User: What surface of the target does this minibinder cover? The target is a FAS1-like dehydratase domain-containing protein from Chloroflexota.

Target sequence: MAAEELKEFIGRTVETSVFEVEKEPIRRFADAVGDMNPLYWDEEYARKSRHGSIIAPPGFISSLWFTGRSVKWGPRERTTESLGPPELMAALARAGYRRIIDTGIDYEFFQPVKAGDAISSTTVVRDIMERGKDTKVAFLITETTHTNQDGRVVAKARSTTIHQ

Starting binder: MKIEIKESEVFDDILLIELEVEDDDGNITETTLIVDLKKADQQFFQVWLFDEDGEPVRHKLSIFVTPDPDNDRVRVVAFDDDGDIHIFELPI

Predicted starting complex, target first:
């Protein structure tokens, strides 16, 4: 049964990645979103600040997968060969859900990401809830935890998507 | 990667954005973003890509929607996994 297959994902880690944070990607992000804060741009200003170095804007963490290798996309190390977002999405398709409505990502930020950090990101399925009688929908809830090289959580993200 | 906004519509305090994304292999993904216009802060989305049969492909987008209160618009910035940046301005 499709519902039984979906339940197997609840509590599972579906993605793990590690990205190194570099200054140029930070500046490209800040420029694209229009944020001219000198903590992202001015090395001397950032050095004198309480951070001691260039930091990333809070939203930068949501763009990590294109910064993992010297300013280009590289493969992320998958922790499970046949499991992850592609397998989860295939299970949703097999259950009859073909359309995705994205309600956004709720972020909780704990500390800045600095240039030079190595950020580990782990995504877990928190819940898959099916609703409706005549028109069934599935709510997919995932949580991603971002952790720096010192083992400190820098951000958490909760994503909710609606599958029809 | 090619990104097209097929339709945007304001409904109450919600902006609905219908996206069409074509990857370099010609796979097309359609998705809808729900943006809460009552929030003043930047809003975040990640879009997974699929082929026409609904099978997942190994591409995704990171999308940032930022209010532009001076101009009654929102700025949509998408980062693709080739490192390209796509910028759109949508009315509200």
């Amino acid at each position: 049964m499709a519902a039984e297959e979906l339940k197997e994902f609840i509590g599972r880690t579906v993605e793990t990645s590690v990205f190194e944070v570099e200054k140029e990607p930070i500046r490209r992000f800040a420029d694209a979103v229009g944020d001219m804060n000198p903590l992202y741009w001015d090395e001397e200003y950032a050095r004198k600040s309480r951070h001691g170095s260039i930091i990333a804007p809070p939203g930068f963490i949501s763009s990590l997968w294109f910064t993992g290798r010297s300013v280009k996309w590289g493969p992320r190390e998958r922790t499970t060969e046949s499991l992850g977002p592609p397998e989860l999405m295939a299970a949703l398709a097999r259950a009859g859900y073909r359309r995705i409505i994205d309600t956004g990502i709720d972020y909780e930020f704990f500390q800045p990401v600095k240039a030079g950090d190595a950020i580990s990101s782990t995504t877990v399925v928190r819940d898959i809830m099916e609703r409706g009688k005549d028109t069934k929908v599935a709510f997919l809830i995932t949580e991603t935890t971002h952790t720096n090289q010192d083992g400190r959580v820098v951000a958490k993200a909760r994503s909710t998507t609606i599958h029809q | 990667m090619k990104i097209e906004i097929k339709e945007s519509e304001v409904f109450d305090d919600i902006l609905l954005i219908e996206l069409e994304v074509e990857d370099d292999d010609g796979n097309i993904t359609e998705t809808t973003l729900i943006v809460d216009l009552k929030k003043a802060d930047q809003q975040f989305f990640q879009v997974w890509l699929f082929d026409e049969d609904g099978e997942p492909v190994r591409h995704k987008l990171s999308i940032f929607v930022t209010p532009d209160p001076d101009n009654d618009r929102v700025r949509v910035v998408a980062f693709d996994d080739d490192g390209d940046i796509h910028i759109f301005e949508l009315p509200i």

Expert: It covers the target strand running from I100 to Y107, along with helical patches around A32, S62 and M89. Binder strands pair with that strand through backbone hydrogen bonds, while side chains reach the helices. All structures and binding effects described here come from computational prediction, not from laboratory measurement.

User: What does F44A do in the binder's fourth strand?

Expert: Predicted affinity increases. The phenylalanine lies against target G59, I105 and Y107. Alanine gives up G59 but still meets I105 and Y107 and keeps the backbone hydrogen bond to I105. A small side chain may let the paired strands settle together more easily. This mutant becomes the working design.

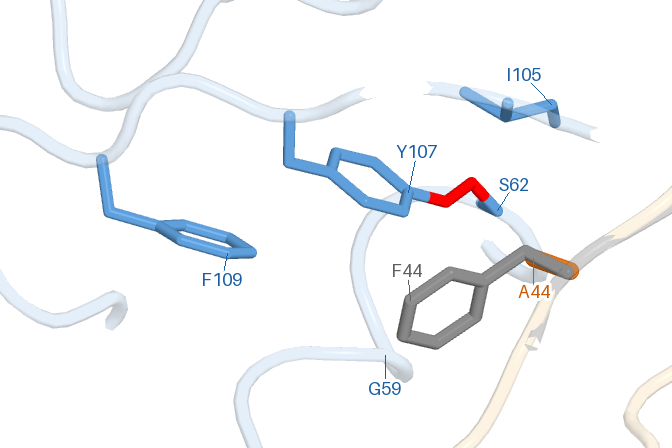
F44A beside target G59, S62, I105, Y107 and F109, with the old side chain gray, the new one orange and target residues blue. Here and below, any dashes link polar atoms that lie close in one sampled model; the text goes by what most predictions agree on, which may be fewer bonds.

User: What about D51E together with T66E?

Expert: The pair is predicted to be strongly deleterious. Binder D51, in a loop, has no stable target contact, and T66, in the fifth strand, only grazes target V33. The mutant has no reliable modelled placement, so there are no new contacts to read. A charge beside hydrophobic V33 could be costly, but the edits cannot be separated. Both are dropped.

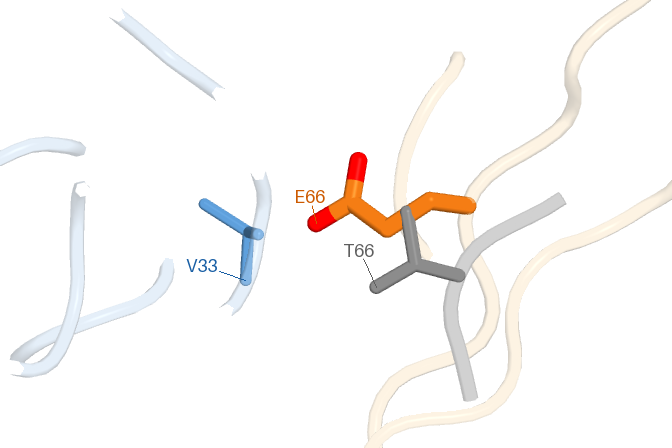
T66E and target V33.

User: And R75Y, in the sixth strand?

Expert: Predicted affinity decreases sharply. The arginine hydrogen-bonds to the backbone of target A32 and rests against V33, whereas the tyrosine mutant cannot be placed with confidence. A rigid ring probably cannot reproduce the reach and hydrogen bonding of arginine. R75 stays.

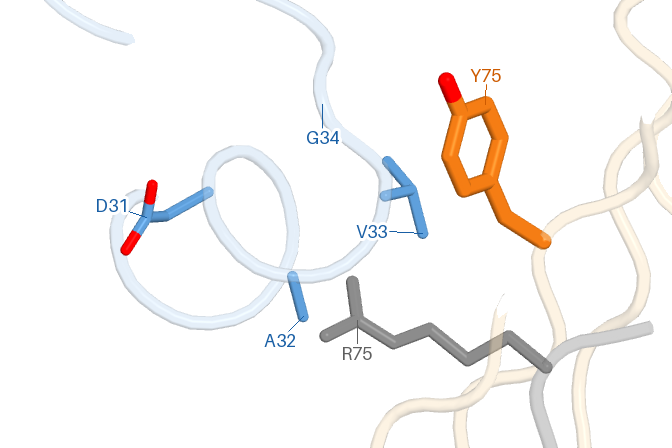
R75Y near target D31, A32, V33 and G34.

User: Does shortening a loop side chain with E55D matter?

Expert: It is predicted to be neutral. The glutamate only brushes target A90, and aspartate makes no lasting contact. Binder P56 also loses target A90, and binder F79 loses target F66 and T67, at no evident cost. The working design keeps E55.

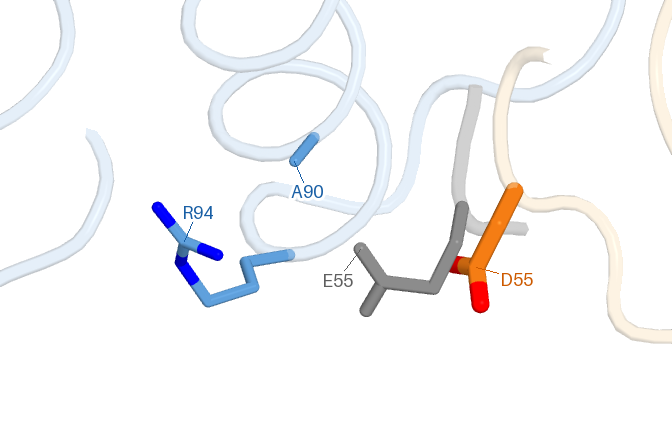
E55D with target A90 and R94.

User: What happens next door with P56Y?

Expert: Predicted affinity is essentially unchanged. Proline sits against target P86, M89 and A90. Tyrosine exchanges A90 for P85, and binder W48 gains contact with target I100. The larger ring seems to rearrange the packing without improving it, and the edit is not kept.

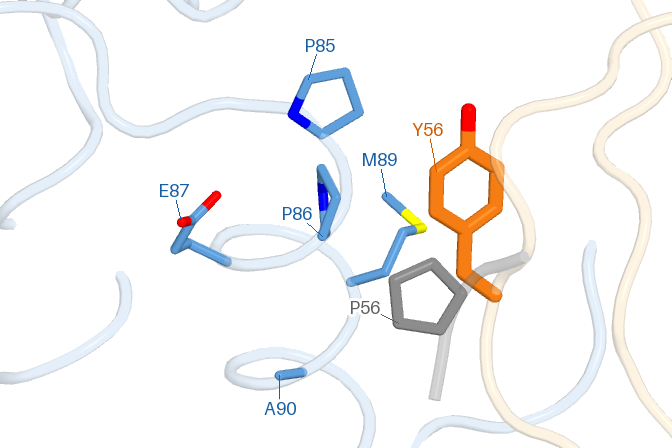
P56Y alongside target P85, P86, E87, M89 and A90.

User: How does F45N fare?

Expert: It causes a large decrease in predicted affinity. In the fourth strand, the phenylalanine lies across target D102, T103 and G104, while asparagine reaches only D102. The binder shifts: its T32 loses backbone pairing with target I100, and its A44 and F50 lose target Y107 and M89, respectively. Glycine leaves room above a strand, and the ring probably fills it in a way that holds the binder in position. F45 stays.

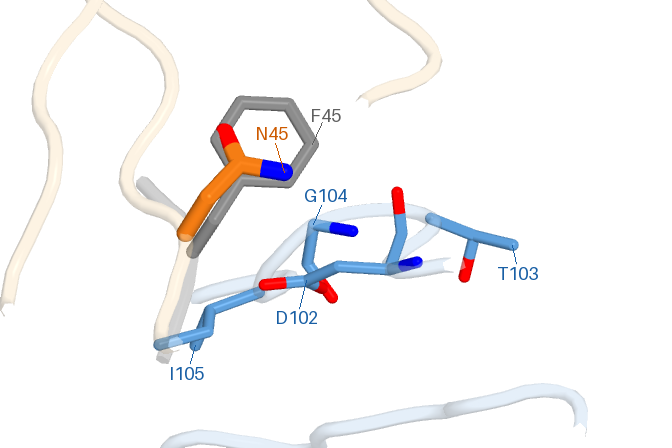
F45N over target D102, T103, G104 and I105.

User: What about Q43K, on the same strand?

Expert: This edit is predicted to be beneficial. Glutamine has no consistent contact, but lysine lies against target G104, hydrogen-bonds to the backbone of I105 and forms a salt bridge with D106. Its length and positive charge appear to suit this acidic spot, outweighing the contacts lost between binder I34 and target T103 and between binder Q46 and target D102. K43 joins the working design.

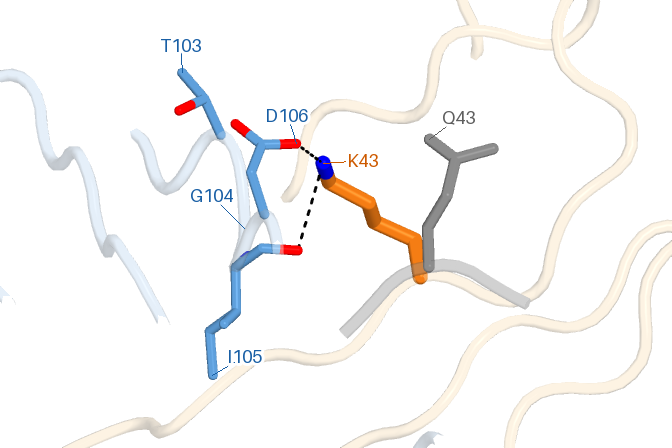
Q43K next to target T103, G104, I105 and D106.

User: And A44L combined with E55F?

Expert: Predicted affinity decreases steeply. Leucine keeps the backbone bond to target I105 and the contact with Y107, but its side chain meets G59 and S62 instead of I105. F55 settles on target A90, and binder Q46 gains I105. However, binder K43 loses its hydrogen bond to I105. Bulk at position 44 may disturb its neighbour, though E55F could also be responsible. Neither edit is retained.

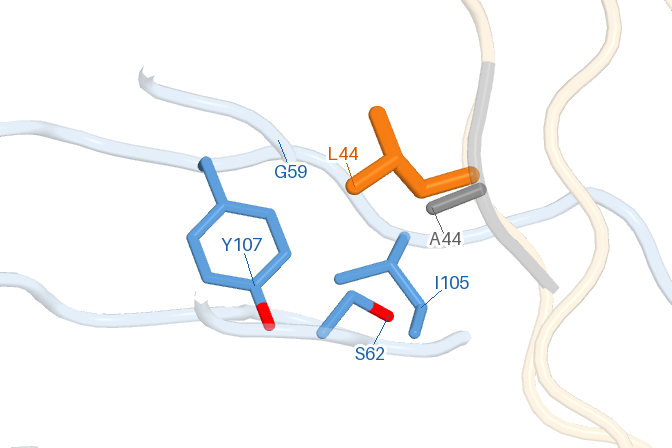
A44L among target G59, S62, I105 and Y107.

User: What do K60N and F64Y do together?

Expert: They are predicted to be neutral. In the loop, N60 keeps the lysine's contact with target F66 but loses W65. In the fifth strand, Y64 still meets target F29, G59 and S63, lets go of S62, and adds hydrogen bonds to the backbone of G59 and S63. A gain and a loss may cancel, or both may be unimportant. The working design stays as it is.

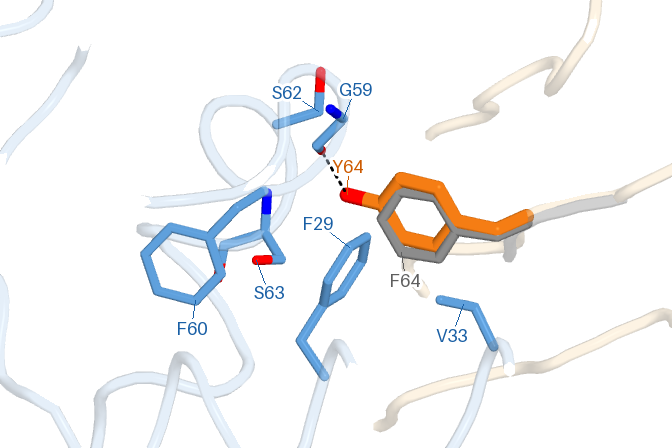
F64Y with target F29, V33, G59, F60, S62 and S63.

User: How about I34L with A44F?

Expert: That mutant is predicted to be highly deleterious. In the third strand, L34 keeps the isoleucine's contact with target I101 and its backbone bond to D102, and adds T103. F44 regains target G59, but binder K43 loses its hold on G104, I105 and D106. I34L is not tested alone, yet K43 suffers in both mutants that enlarge A44, which suggests crowding there. Both edits are discarded.

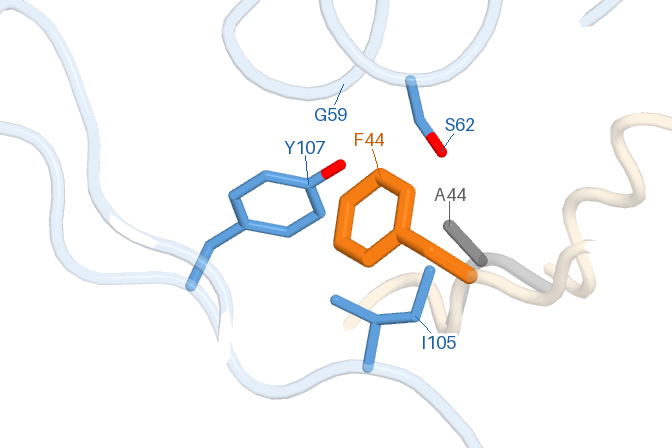
A44F beside target G59, S62, I105 and Y107.

User: What comes of the loop edits P56A and D81P?

Expert: Together they increase predicted affinity. A56 keeps target M89 but releases P86, and P81 only skims target W65, whereas the aspartate lies against F66. Binder T31 gains target I100, while binder K60 and S62 lose target W65 and F66, respectively. These contacts do not readily explain the gain. Moving a proline from one loop to another may alter backbone preferences, but neither edit can take the credit alone. Both are carried forward.

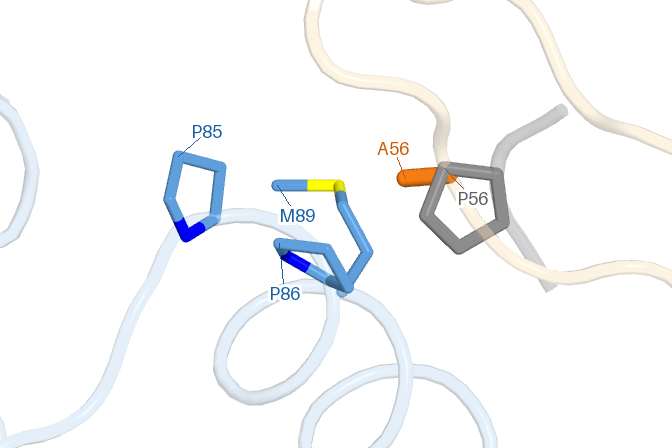
P56A near target P85, P86 and M89.

User: And F64Y paired with I34A?

Expert: The combination is predicted to be beneficial. A34 gives up contact with target I101 but preserves backbone pairing with D102. Y64 again trades contact with target S62 for hydrogen bonds to the backbone of G59 and S63. Its hydroxyl may anchor the ring while alanine eases the strand pairing. Since F64Y with K60N is neutral, the tyrosine's own contribution remains uncertain. The working design takes both edits.

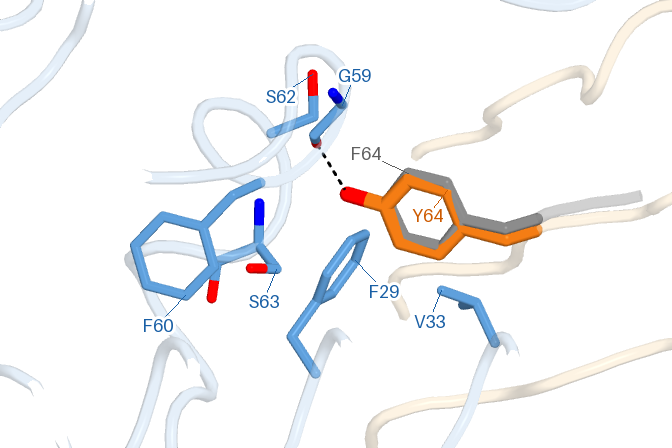
F64Y amid target F29, V33, G59, F60, S62 and S63.

User: What if a loop becomes more acidic through R58D and H59E?

Expert: Predicted affinity hardly moves. R58 merely brushes target E15, W65 and T79, and D58 is just as loosely associated with R78, P85 and P86. Neither residue at binder position 59 holds a contact, although binder W48 picks up target L140. These loop charges seem too peripheral to matter, and the edits are left out.

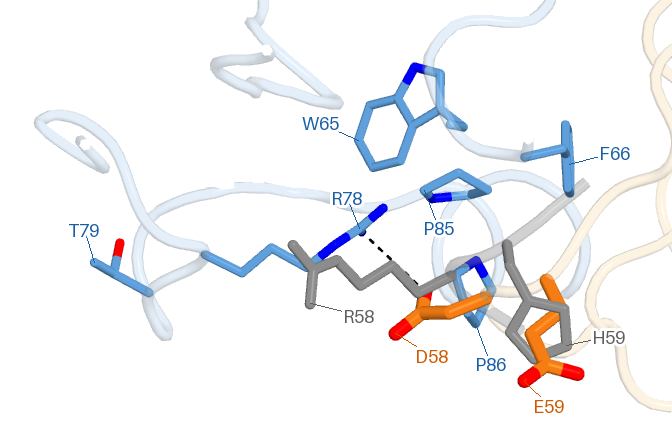
R58D and H59E with target W65, F66, R78, T79, P85 and P86.

User: What about R58A with S62A?

Expert: This pair is predicted to be neutral. A58 retains only a glancing contact with target W65. In the binder's fifth strand, A62 loses the serine's hydrogen bond to the backbone of target S62 but still rests on S63 and F66. That bond appears dispensable in this mutant. Neither edit is adopted.

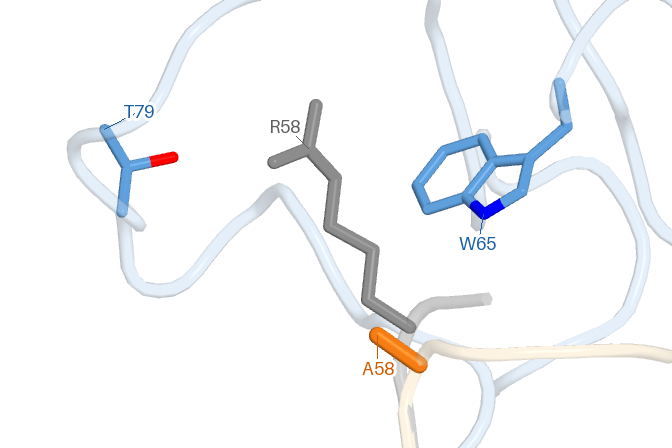
R58A near target W65 and T79.

User: And L61I?

Expert: There is no clear change in predicted affinity. This fifth-strand leucine just grazes target F66, and isoleucine has no persistent contact, so there seems to be little to lose. L61 stays.

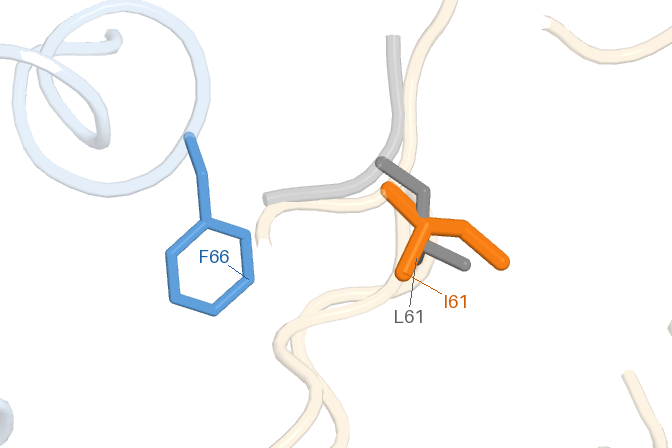
L61I and target F66.

User: Which design comes out best overall?

Expert: The working design carrying I34A, Q43K, F44A, P56A, F64Y and D81P. Its predicted affinity is far higher than that of the start, and its interface is modelled with confidence.

Final binder: MKIEIKESEVFDDILLIELEVEDDDGNITETTLAVDLKKADQKAFQVWLFDEDGEAVRHKLSIYVTPDPDNDRVRVVAFDPDGDIHIFELPI

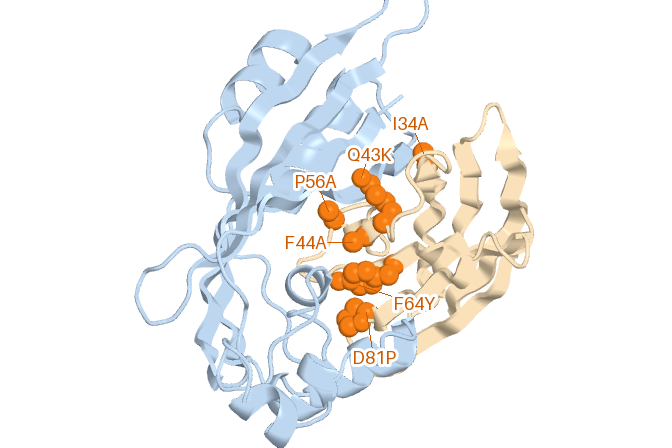
The whole final complex, with the target pale blue, the binder pale orange and side chains that differ from the start as orange spheres.

User: So what does this target want from a binder?

Expert: The predictions favor backbone pairing along the target strand, with binder T32 meeting I100 and D102, A34 meeting D102, and A44 meeting I105. Around that pairing, they favor a long, positive side chain at binder position 43 for target D106, a small one at 44, and an aromatic ring at 45 over target G104.

On the helices, they favor arginine at binder position 75, bonding to the backbone of target A32, with binder V77, F79 and I85 packed against that same alanine. Binder W48 and F50 cover target M89, and Y64 lies against target F29 while bonding to G59 and S63, although none of these is tested alone. Y64, A34, A56 and P81 are supported only as members of pairs.

Binder positions 58, 59 and 61 tolerate the edits tried, without predicted gain. The changes to avoid are bulk at 44, a small polar residue at 45, tyrosine at 75, and D51E combined with T66E.